# Side-chain swaps in a minibinder against a bacterial DksA C4-type domain protein

A tryptophan was the most distinctive residue of the site studied on this target, a bacterial DksA C4-type domain-containing protein. It lay in an N-terminal strand, which formed the site together with a helical stretch near the C-terminus. All structures and binding effects reported here were predicted by computation, and none was measured.

Target sequence: MMIELWFPPKTRPSFVLVDEDGNDEVGAELTDAEVYCDLCNADIPLRPVPVVSGYALCLECLPKIEPKWERQVTPLLKLIWQTQMASE

Starting minibinder, 93 residues: QIPIPKLINKQDSIIIDYDKNGEFIVILRLGKIVLYLYGIYDKKTEEAEIISIYLYDGKKYLKFTGPEEFIKILKKKFIDLILKMVKSLYKNQ

Predicted complex (target, then binder):
């Protein structure tokens, strides 16, 4: 099963690559802004954006396609936010 | 009616692909750099472990094995986050 979480660079968690000299490197570029739910066509305000099986979906629509998707995605978002908040 | 998936420009992302046998791949897209983290989840112990990481920089792949090599590419706190995410997916399967 495949779950994707899309980050806009300015708001994504601090994922930092370390180069071969041990210096931090962040190789991120972002465009854009609005992502619309593939089921209801409403703007998805949530970040990172959940994408499951190729569908970008809001949390209300995730369970309409597959009931367990919201249950799987919600803990992942919390883990990301907890890590971001704890670090800085 | 189920919507057709849209073609999407490359976005920075975390992709987790996992199966019932406990084999998983985590793909981190970070601009032009892509990390492929291969690992195994043990259902009995409920532990996840990364076996190898491949770094793709747009031209070549570099392979890293073992925890001492993994921290050269990715801070330990993010390795720990990834393992927590994988364990959560297996527990909520």
């Amino acid at each position: 099963m495949m779950i994707e979480l899309w980050f806009p660079p300015k708001t994504r968690p601090s994922f930092v690559l370390v180069d071969e000299d041990g210096n931090d490197e962040v190789g991120a570029e972002l465009t854009d802004a609005e992502v619309y739910c593939d089921l209801c066509n409403a703007d998805i305000p949530l970040r990172p954006v959940p994408v499951v099986s190729g569908y970008a979906l809001c949390l209300e629509c995730l369970p309409k396609i597959e009931p367990k998707w919201e249950r799987q995605v919600t803990p992942l978002l919390k883990l990301i936010w907890q890590t971001q908040m704890a670090s800085e | 009616q189920i919507p057709i998936p849209k073609l999407i420009n490359k976005q920075d992302s975390i992709i987790i692909d996992y199966d019932k046998n406990g084999e998983f791949i985590v793909i981190l897209r970070l601009g032009k750099i892509v990390l492929y983290l291969y690992g195994i989840y043990d259902k009995k112990t409920e532990e996840a472990e990364i076996i190898s990481i491949y770094l793709y920089d747009g031209k070549k792949y570099l392979k890293f094995t073992g925890p001492e090599e993994f921290i050269k590419i990715l801070k330990k706190k993010f390795i720990d986050l990834i393992l927590k995410m994988v364990k959560s997916l297996y527990k909520n399967q």

In the starting model, the binder's first strand paired with the target's strand, while its third helix lay against the target's helical stretch. Each step made one or two swaps in the best binder so far, called the reference.

## 1. Ile73Phe

Ile73, in the binder's second helix, shared a backbone hydrogen bond with target Val18. What Ile73Phe did was sharply reduce predicted binding. The variant could not be placed reliably on the target. Phenylalanine offers the same backbone groups, so its larger ring may have disturbed the local packing.

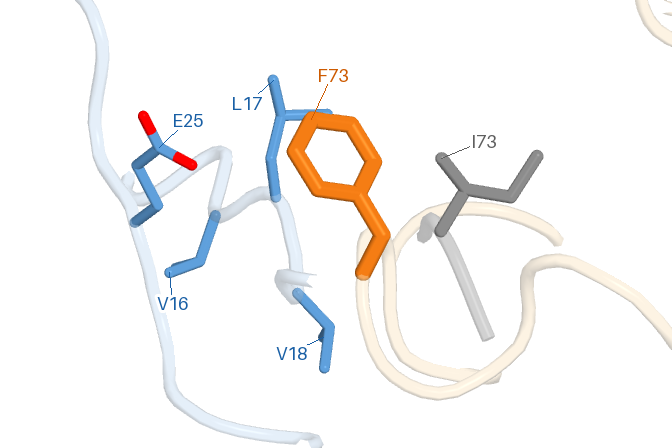
Ile73Phe is overlaid on the earlier pose near target Val16, Leu17 and Val18, with the old side chain gray, the new one orange and target residues blue. Only one of the repeated predictions is pictured each time, with dashes for its possible hydrogen bonds; the discussion ignores those that don't recur across predictions.

## 2. Tyr18Phe

Tyr18, in the binder's first strand, paired with the backbone of target Met1, packed against that residue and hydrogen-bonded to target Gln72. With Tyr18Phe in place, the binder was predicted to fall far short of the reference. No dependable binding mode emerged. The swap removed only the hydroxyl, suggesting that the bond to Gln72 helped anchor the strand.

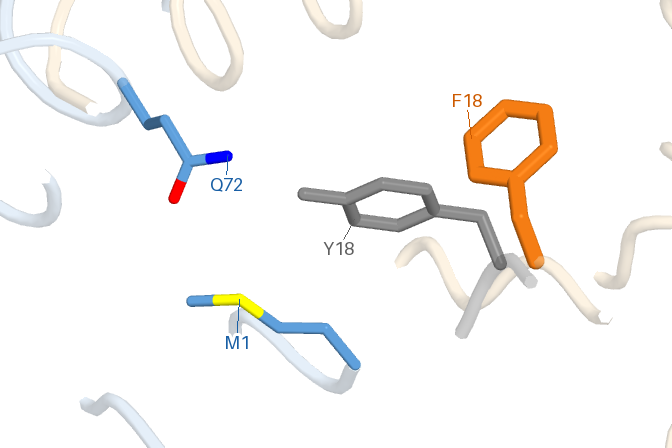
Tyr18Phe is overlaid on the earlier pose beside target Met1 and Gln72.

## 3. Lys72Ala

Lys72, in the binder's second helix, only grazed target Val18. In this binder, Lys72Ala reduced predicted binding. The position of the variant on the target became uncertain, which the loss of so faint a contact did not explain.

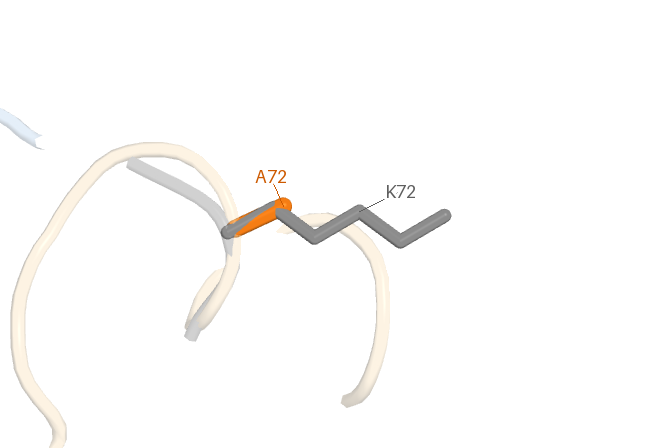
Lys72Ala is shown with no target residue close enough to be drawn.

## 4. Pro3Ile

Pro3, in a loop at the binder's N-terminus, made no lasting target contact. The modelled effect of Pro3Ile was a large loss of binding. No convincing complex formed. The contacts offered no explanation, although proline's restraint on the backbone may have mattered.

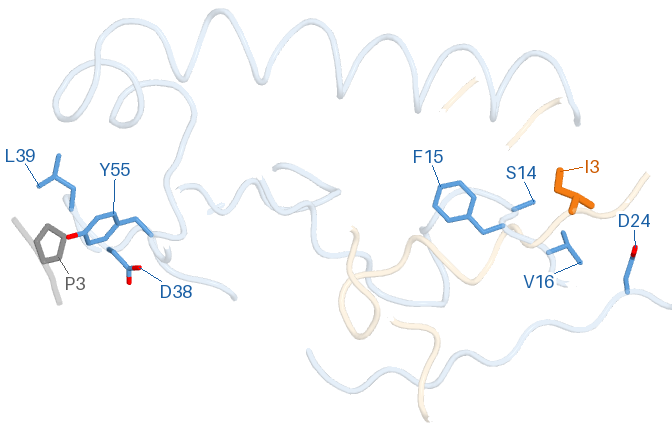
Pro3Ile is overlaid on the earlier pose near target Phe15, Val16, Leu39 and Tyr55.

## 5. Ser13Thr and Gln93Asn

Binder Ser13, in the first strand, brushed target Leu5, Trp6 and Phe7, while the terminal Gln93 brushed target Lys68, Arg71 and Gln72. With Ser13Thr and Gln93Asn in place, the binder heavily underperformed the reference in the prediction. Its placement was unreliable. Both swaps were chemically mild, and the light original contacts did not account for the loss.

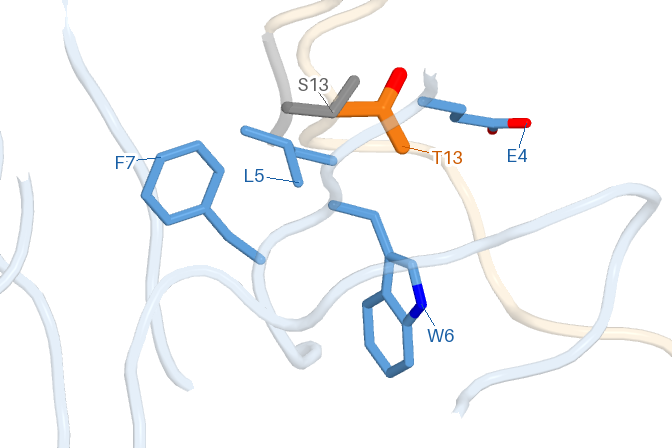
Ser13Thr is shown beside target Glu4, Leu5, Trp6 and Phe7.

## 6. Asp12Trp and Leu81Met

Binder Asp12, in the first strand, paired with the backbone of target Phe7 and formed a salt bridge with target Arg12. Leu81, in the third helix, rested against target Phe15, Leu79, Ile80 and Thr83. In this binder, Asp12Trp and Leu81Met greatly reduced computed binding. The model gave no trustworthy arrangement. Replacing a small acid with a bulky indole ruled out the salt bridge and may have crowded the strand, but the effects of the two swaps could not be separated.

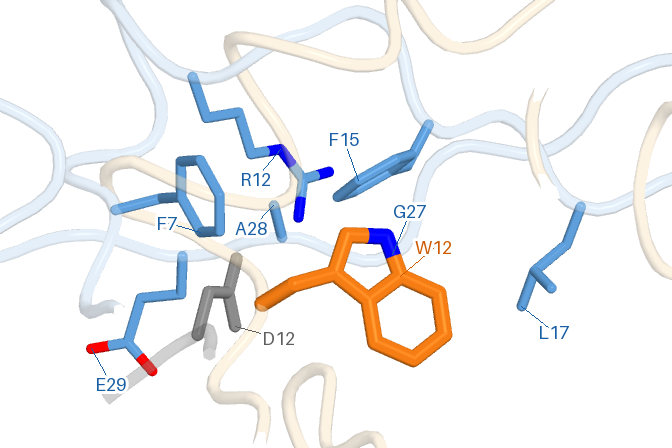
Asp12Trp is overlaid on the earlier pose near target Phe7, Arg12 and Phe15.

## 7. Gln11Pro and Ser88Ile

Gln11, in the loop before the binder's first strand, lay against target Trp6. Ser88, in the third helix, only skimmed target Pro75, Leu76 and Leu79. What Gln11Pro and Ser88Ile did together was boost predicted binding, and the variant became the reference.

Pro11 now packed against target Phe7, and Ile88 settled onto Pro75, Leu76 and Leu79. That nonpolar patch plausibly suited isoleucine better than a small, polar serine, although neither swap was tested alone. The binder also shifted, giving up the Asp12 salt bridge, the contact of Leu30 with target Leu17 and that of Phe78 with target Phe15.

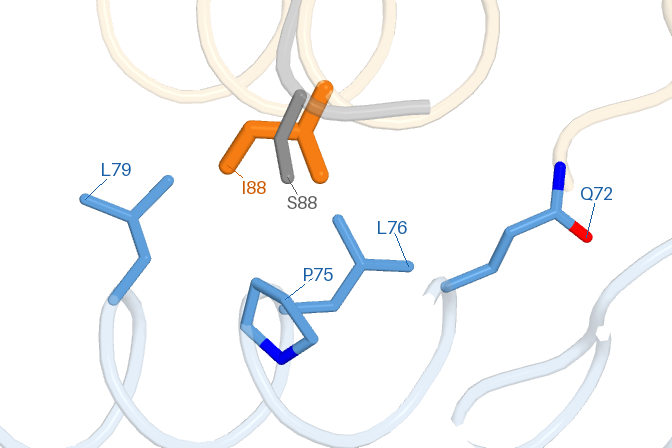
Ser88Ile is shown with target Gln72, Pro75, Leu76 and Leu79.

## 8. Ile16Val

Ile16, in the binder's first strand, shared a backbone hydrogen bond with target Ile3. With Ile16Val in place, the binder was predicted to roughly match the reference, which kept isoleucine. Val16 made the same bond. Both residues are beta-branched and suit strands, so the extra carbon was probably dispensable.

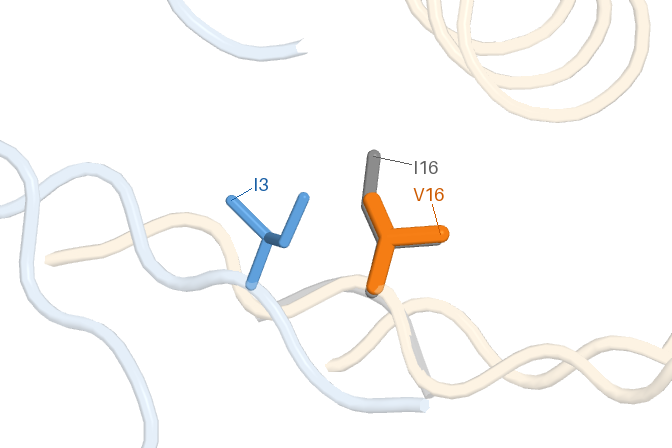
Ile16Val is shown beside target Ile3.

## 9. Ile33Tyr

Ile33, in the binder's third strand, had touched target Leu17 at the start but had no persistent target contact in the reference. In this binder, Ile33Tyr boosted predicted binding, and the swap was carried forward. Tyr33 made no lasting contact either, so the interface did not explain the gain. An effect on the binder's own fold was one possibility.

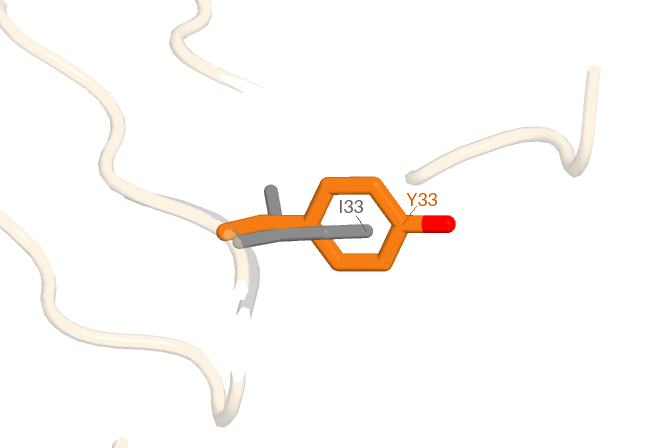
Ile33Tyr is shown with no target residue near enough to be drawn.

## 10. Asp12Lys

Binder Asp12 now held the target only through its backbone bond to Phe7. What Asp12Lys did, essentially, was leave predicted binding as it was, and the swap was not adopted. Lys12 preserved the bond. With the salt bridge already gone, the charge at this position appeared to matter little.

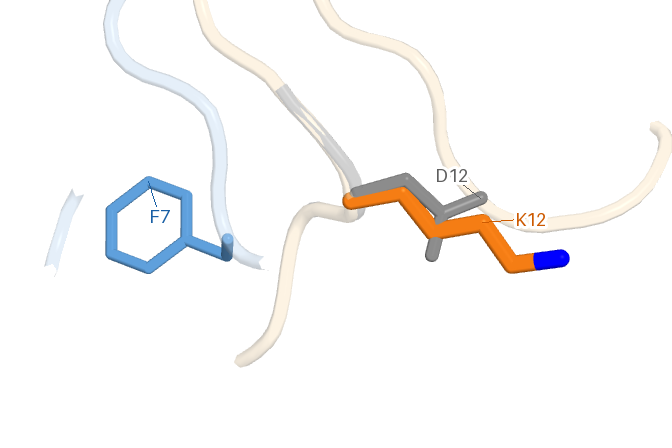
Asp12Lys is shown beside target Phe7.

## 11. Ile16Met and Lys84Phe

Binder Ile16 paired with the backbone of target Ile3, and Lys84, in the third helix, leaned on target Leu79. With Ile16Met and Lys84Phe in place, modelled binding fell far below that of the reference. The complex was no longer well defined. Methionine lacks the beta-branching shared by isoleucine and valine, while phenylalanine replaced a flexible chain with a rigid ring. Either change could have been responsible.

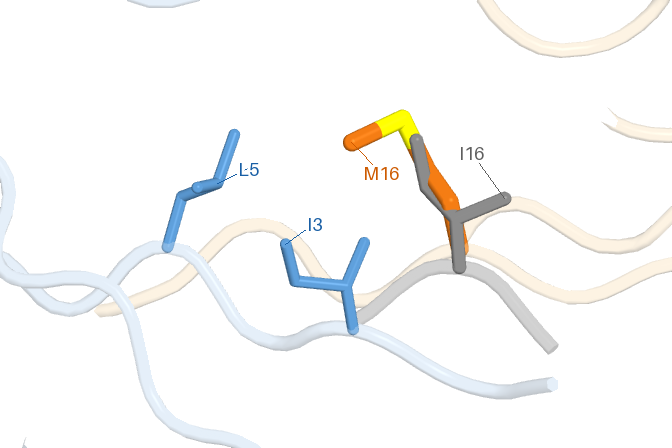
Ile16Met is shown with target Ile3 and Leu5.

## 12. Lys10Gln and Asn92Asp

Lys10, in a binder loop, had no stable target contact. Asn92, at the end of the third helix, lightly touched target Lys68, Arg71, Gln72 and Pro75. In this binder, Lys10Gln and Asn92Asp reduced predicted binding. Gln10 gained packing against target Phe7, while Asp92 only brushed Arg71 and Gln72. The new acid formed no salt bridge with the nearby basic residues, and the contacts gave no clear cause for the decline.

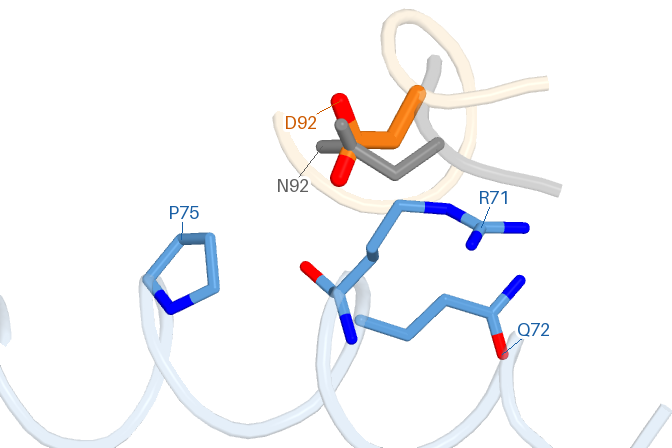
Asn92Asp is shown with target Arg71, Gln72 and Pro75.

## 13. Tyr18Val and Lys84Tyr

Binder Tyr18 still bridged target Met1 and Gln72, and Lys84 rested on target Leu79. The computed effect of Tyr18Val and Lys84Tyr was a steep drop in binding.

Val18 kept the backbone bond to Met1 but lost both the packing and the bond to Gln72. Tyr84 lay against target Leu76 instead of Leu79. Binder Leu89 and Gln93 picked up target Met1, but Leu81 lost target Leu79 and Thr83, and Ile88 lost target Pro75. The result was consistent with a need for the tyrosine hydroxyl, as in step 2, though a ring at position 84 may also have displaced the helix.

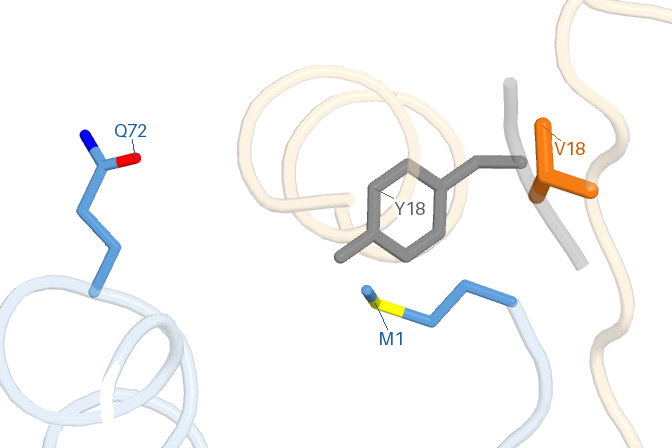
Tyr18Val is shown with target Met1 and Gln72.

## 14. Asp17Thr and Leu89Phe

Asp17, in the binder's first strand, lay against target Met2. Leu89, in the third helix, packed against target Gln72 and Leu76 and made a backbone hydrogen bond to Gln72. With Asp17Thr and Leu89Phe in place, the binder was predicted to trail the reference by a wide margin. It found no well-supported position. Phenylalanine may have been too large for the space leucine filled, but a contribution from Thr17 could not be excluded.

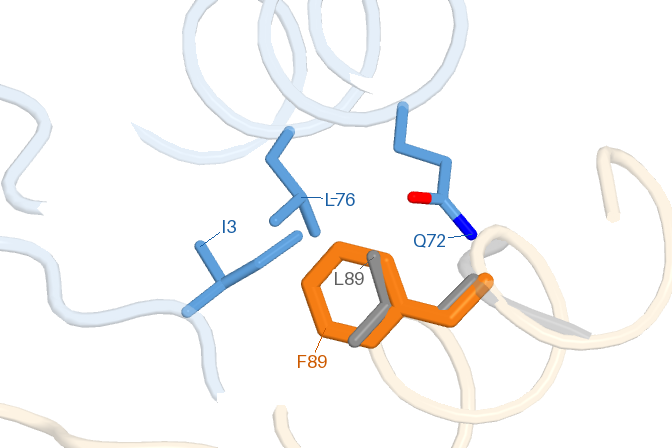
Leu89Phe is overlaid on the earlier pose near target Ile3, Gln72 and Leu76.

## 15. Lys75Gly and Leu81Met

Lys75, in a binder loop, made no sustained target contact, and Leu81 packed against target Leu79 and Thr83. In this binder, Lys75Gly and Leu81Met boosted predicted binding, and both entered the reference.

Gly75 stayed clear of the target, while Met81 kept leucine's contacts and also reached target Met85. The longer, more flexible side chain probably suited this surface, although glycine may have helped by relaxing the loop. Leu81Met had also been part of the loss in step 6, but with a different partner swap and before the binder shifted.

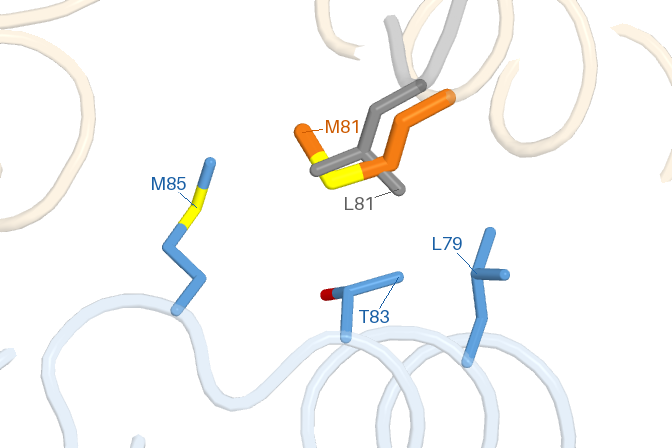
Leu81Met is shown with target Leu79, Thr83 and Met85.

## 16. Ile14Leu and Phe78Ile

Ile14, in the binder's first strand, paired with the backbone of target Leu5 and packed against target Phe7 and Met85. Phe78, in the third helix, also touched target Met85. What Ile14Leu and Phe78Ile did was greatly weaken predicted binding.

Leu14 kept only the backbone bond, and Ile78 had no consistent target contact. Binder Pro11 and Met81 also lost target Met85, and Ser13 lost target Glu4, while Leu89 gained target Ile3. The swaps appeared to dismantle a nonpolar cluster around target Met85, suggesting that shape mattered as well as hydrophobicity.

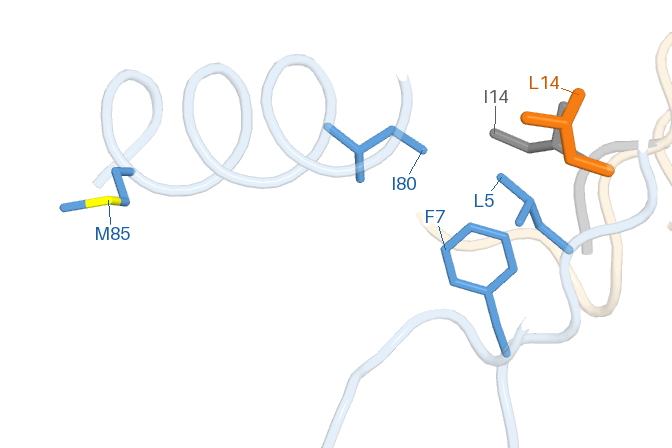
Ile14Leu is shown with target Leu5, Phe7, Ile80 and Met85.

## The best design and what the target favored

The best design came from step 15 and carried Gln11Pro, Ile33Tyr, Lys75Gly, Leu81Met and Ser88Ile. It was predicted to bind far better than the starting design, with a confidently modelled interface.

Final sequence: QIPIPKLINKPDSIIIDYDKNGEFIVILRLGKYVLYLYGIYDKKTEEAEIISIYLYDGKKYLKFTGPEEFIKILGKKFIDMILKMVKILYKNQ

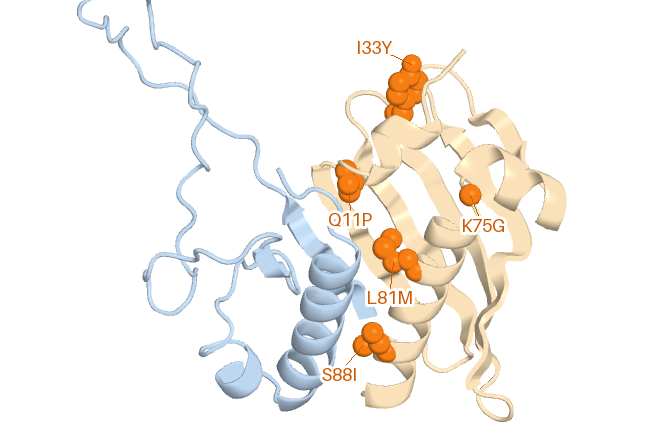
The whole final complex is shown with the target pale blue, the binder pale orange and the side chains that differ from the start as orange spheres.

The predictions favored a binder strand whose positions 12, 14, 16 and 18 paired with the backbone of target Phe7, Leu5, Ile3 and Met1. Position 12 accepted either charge after the binder shifted, and position 16 accepted isoleucine or valine. Position 18 favored tyrosine, whose hydroxyl could reach target Gln72.

They also favored closely fitted nonpolar side chains. Binder Pro11, Ile14, Phe78 and Met81 gathered around target Met85, while binder Met81, Met85, Ile88 and Leu89 covered the target's helical face from Gln72 to Thr83. Away from the interface, Tyr33 was preferred for reasons that remained unclear.

The modelled losses argued against removing the Tyr18 hydroxyl and, from the starting design, against Ile73Phe, Lys72Ala and Pro3Ile. Less certainly, because these swaps came in pairs, they argued against aromatic rings at binder positions 12, 84 and 89, methionine at 16, and reshaping Ile14 and Phe78 where they met target Met85.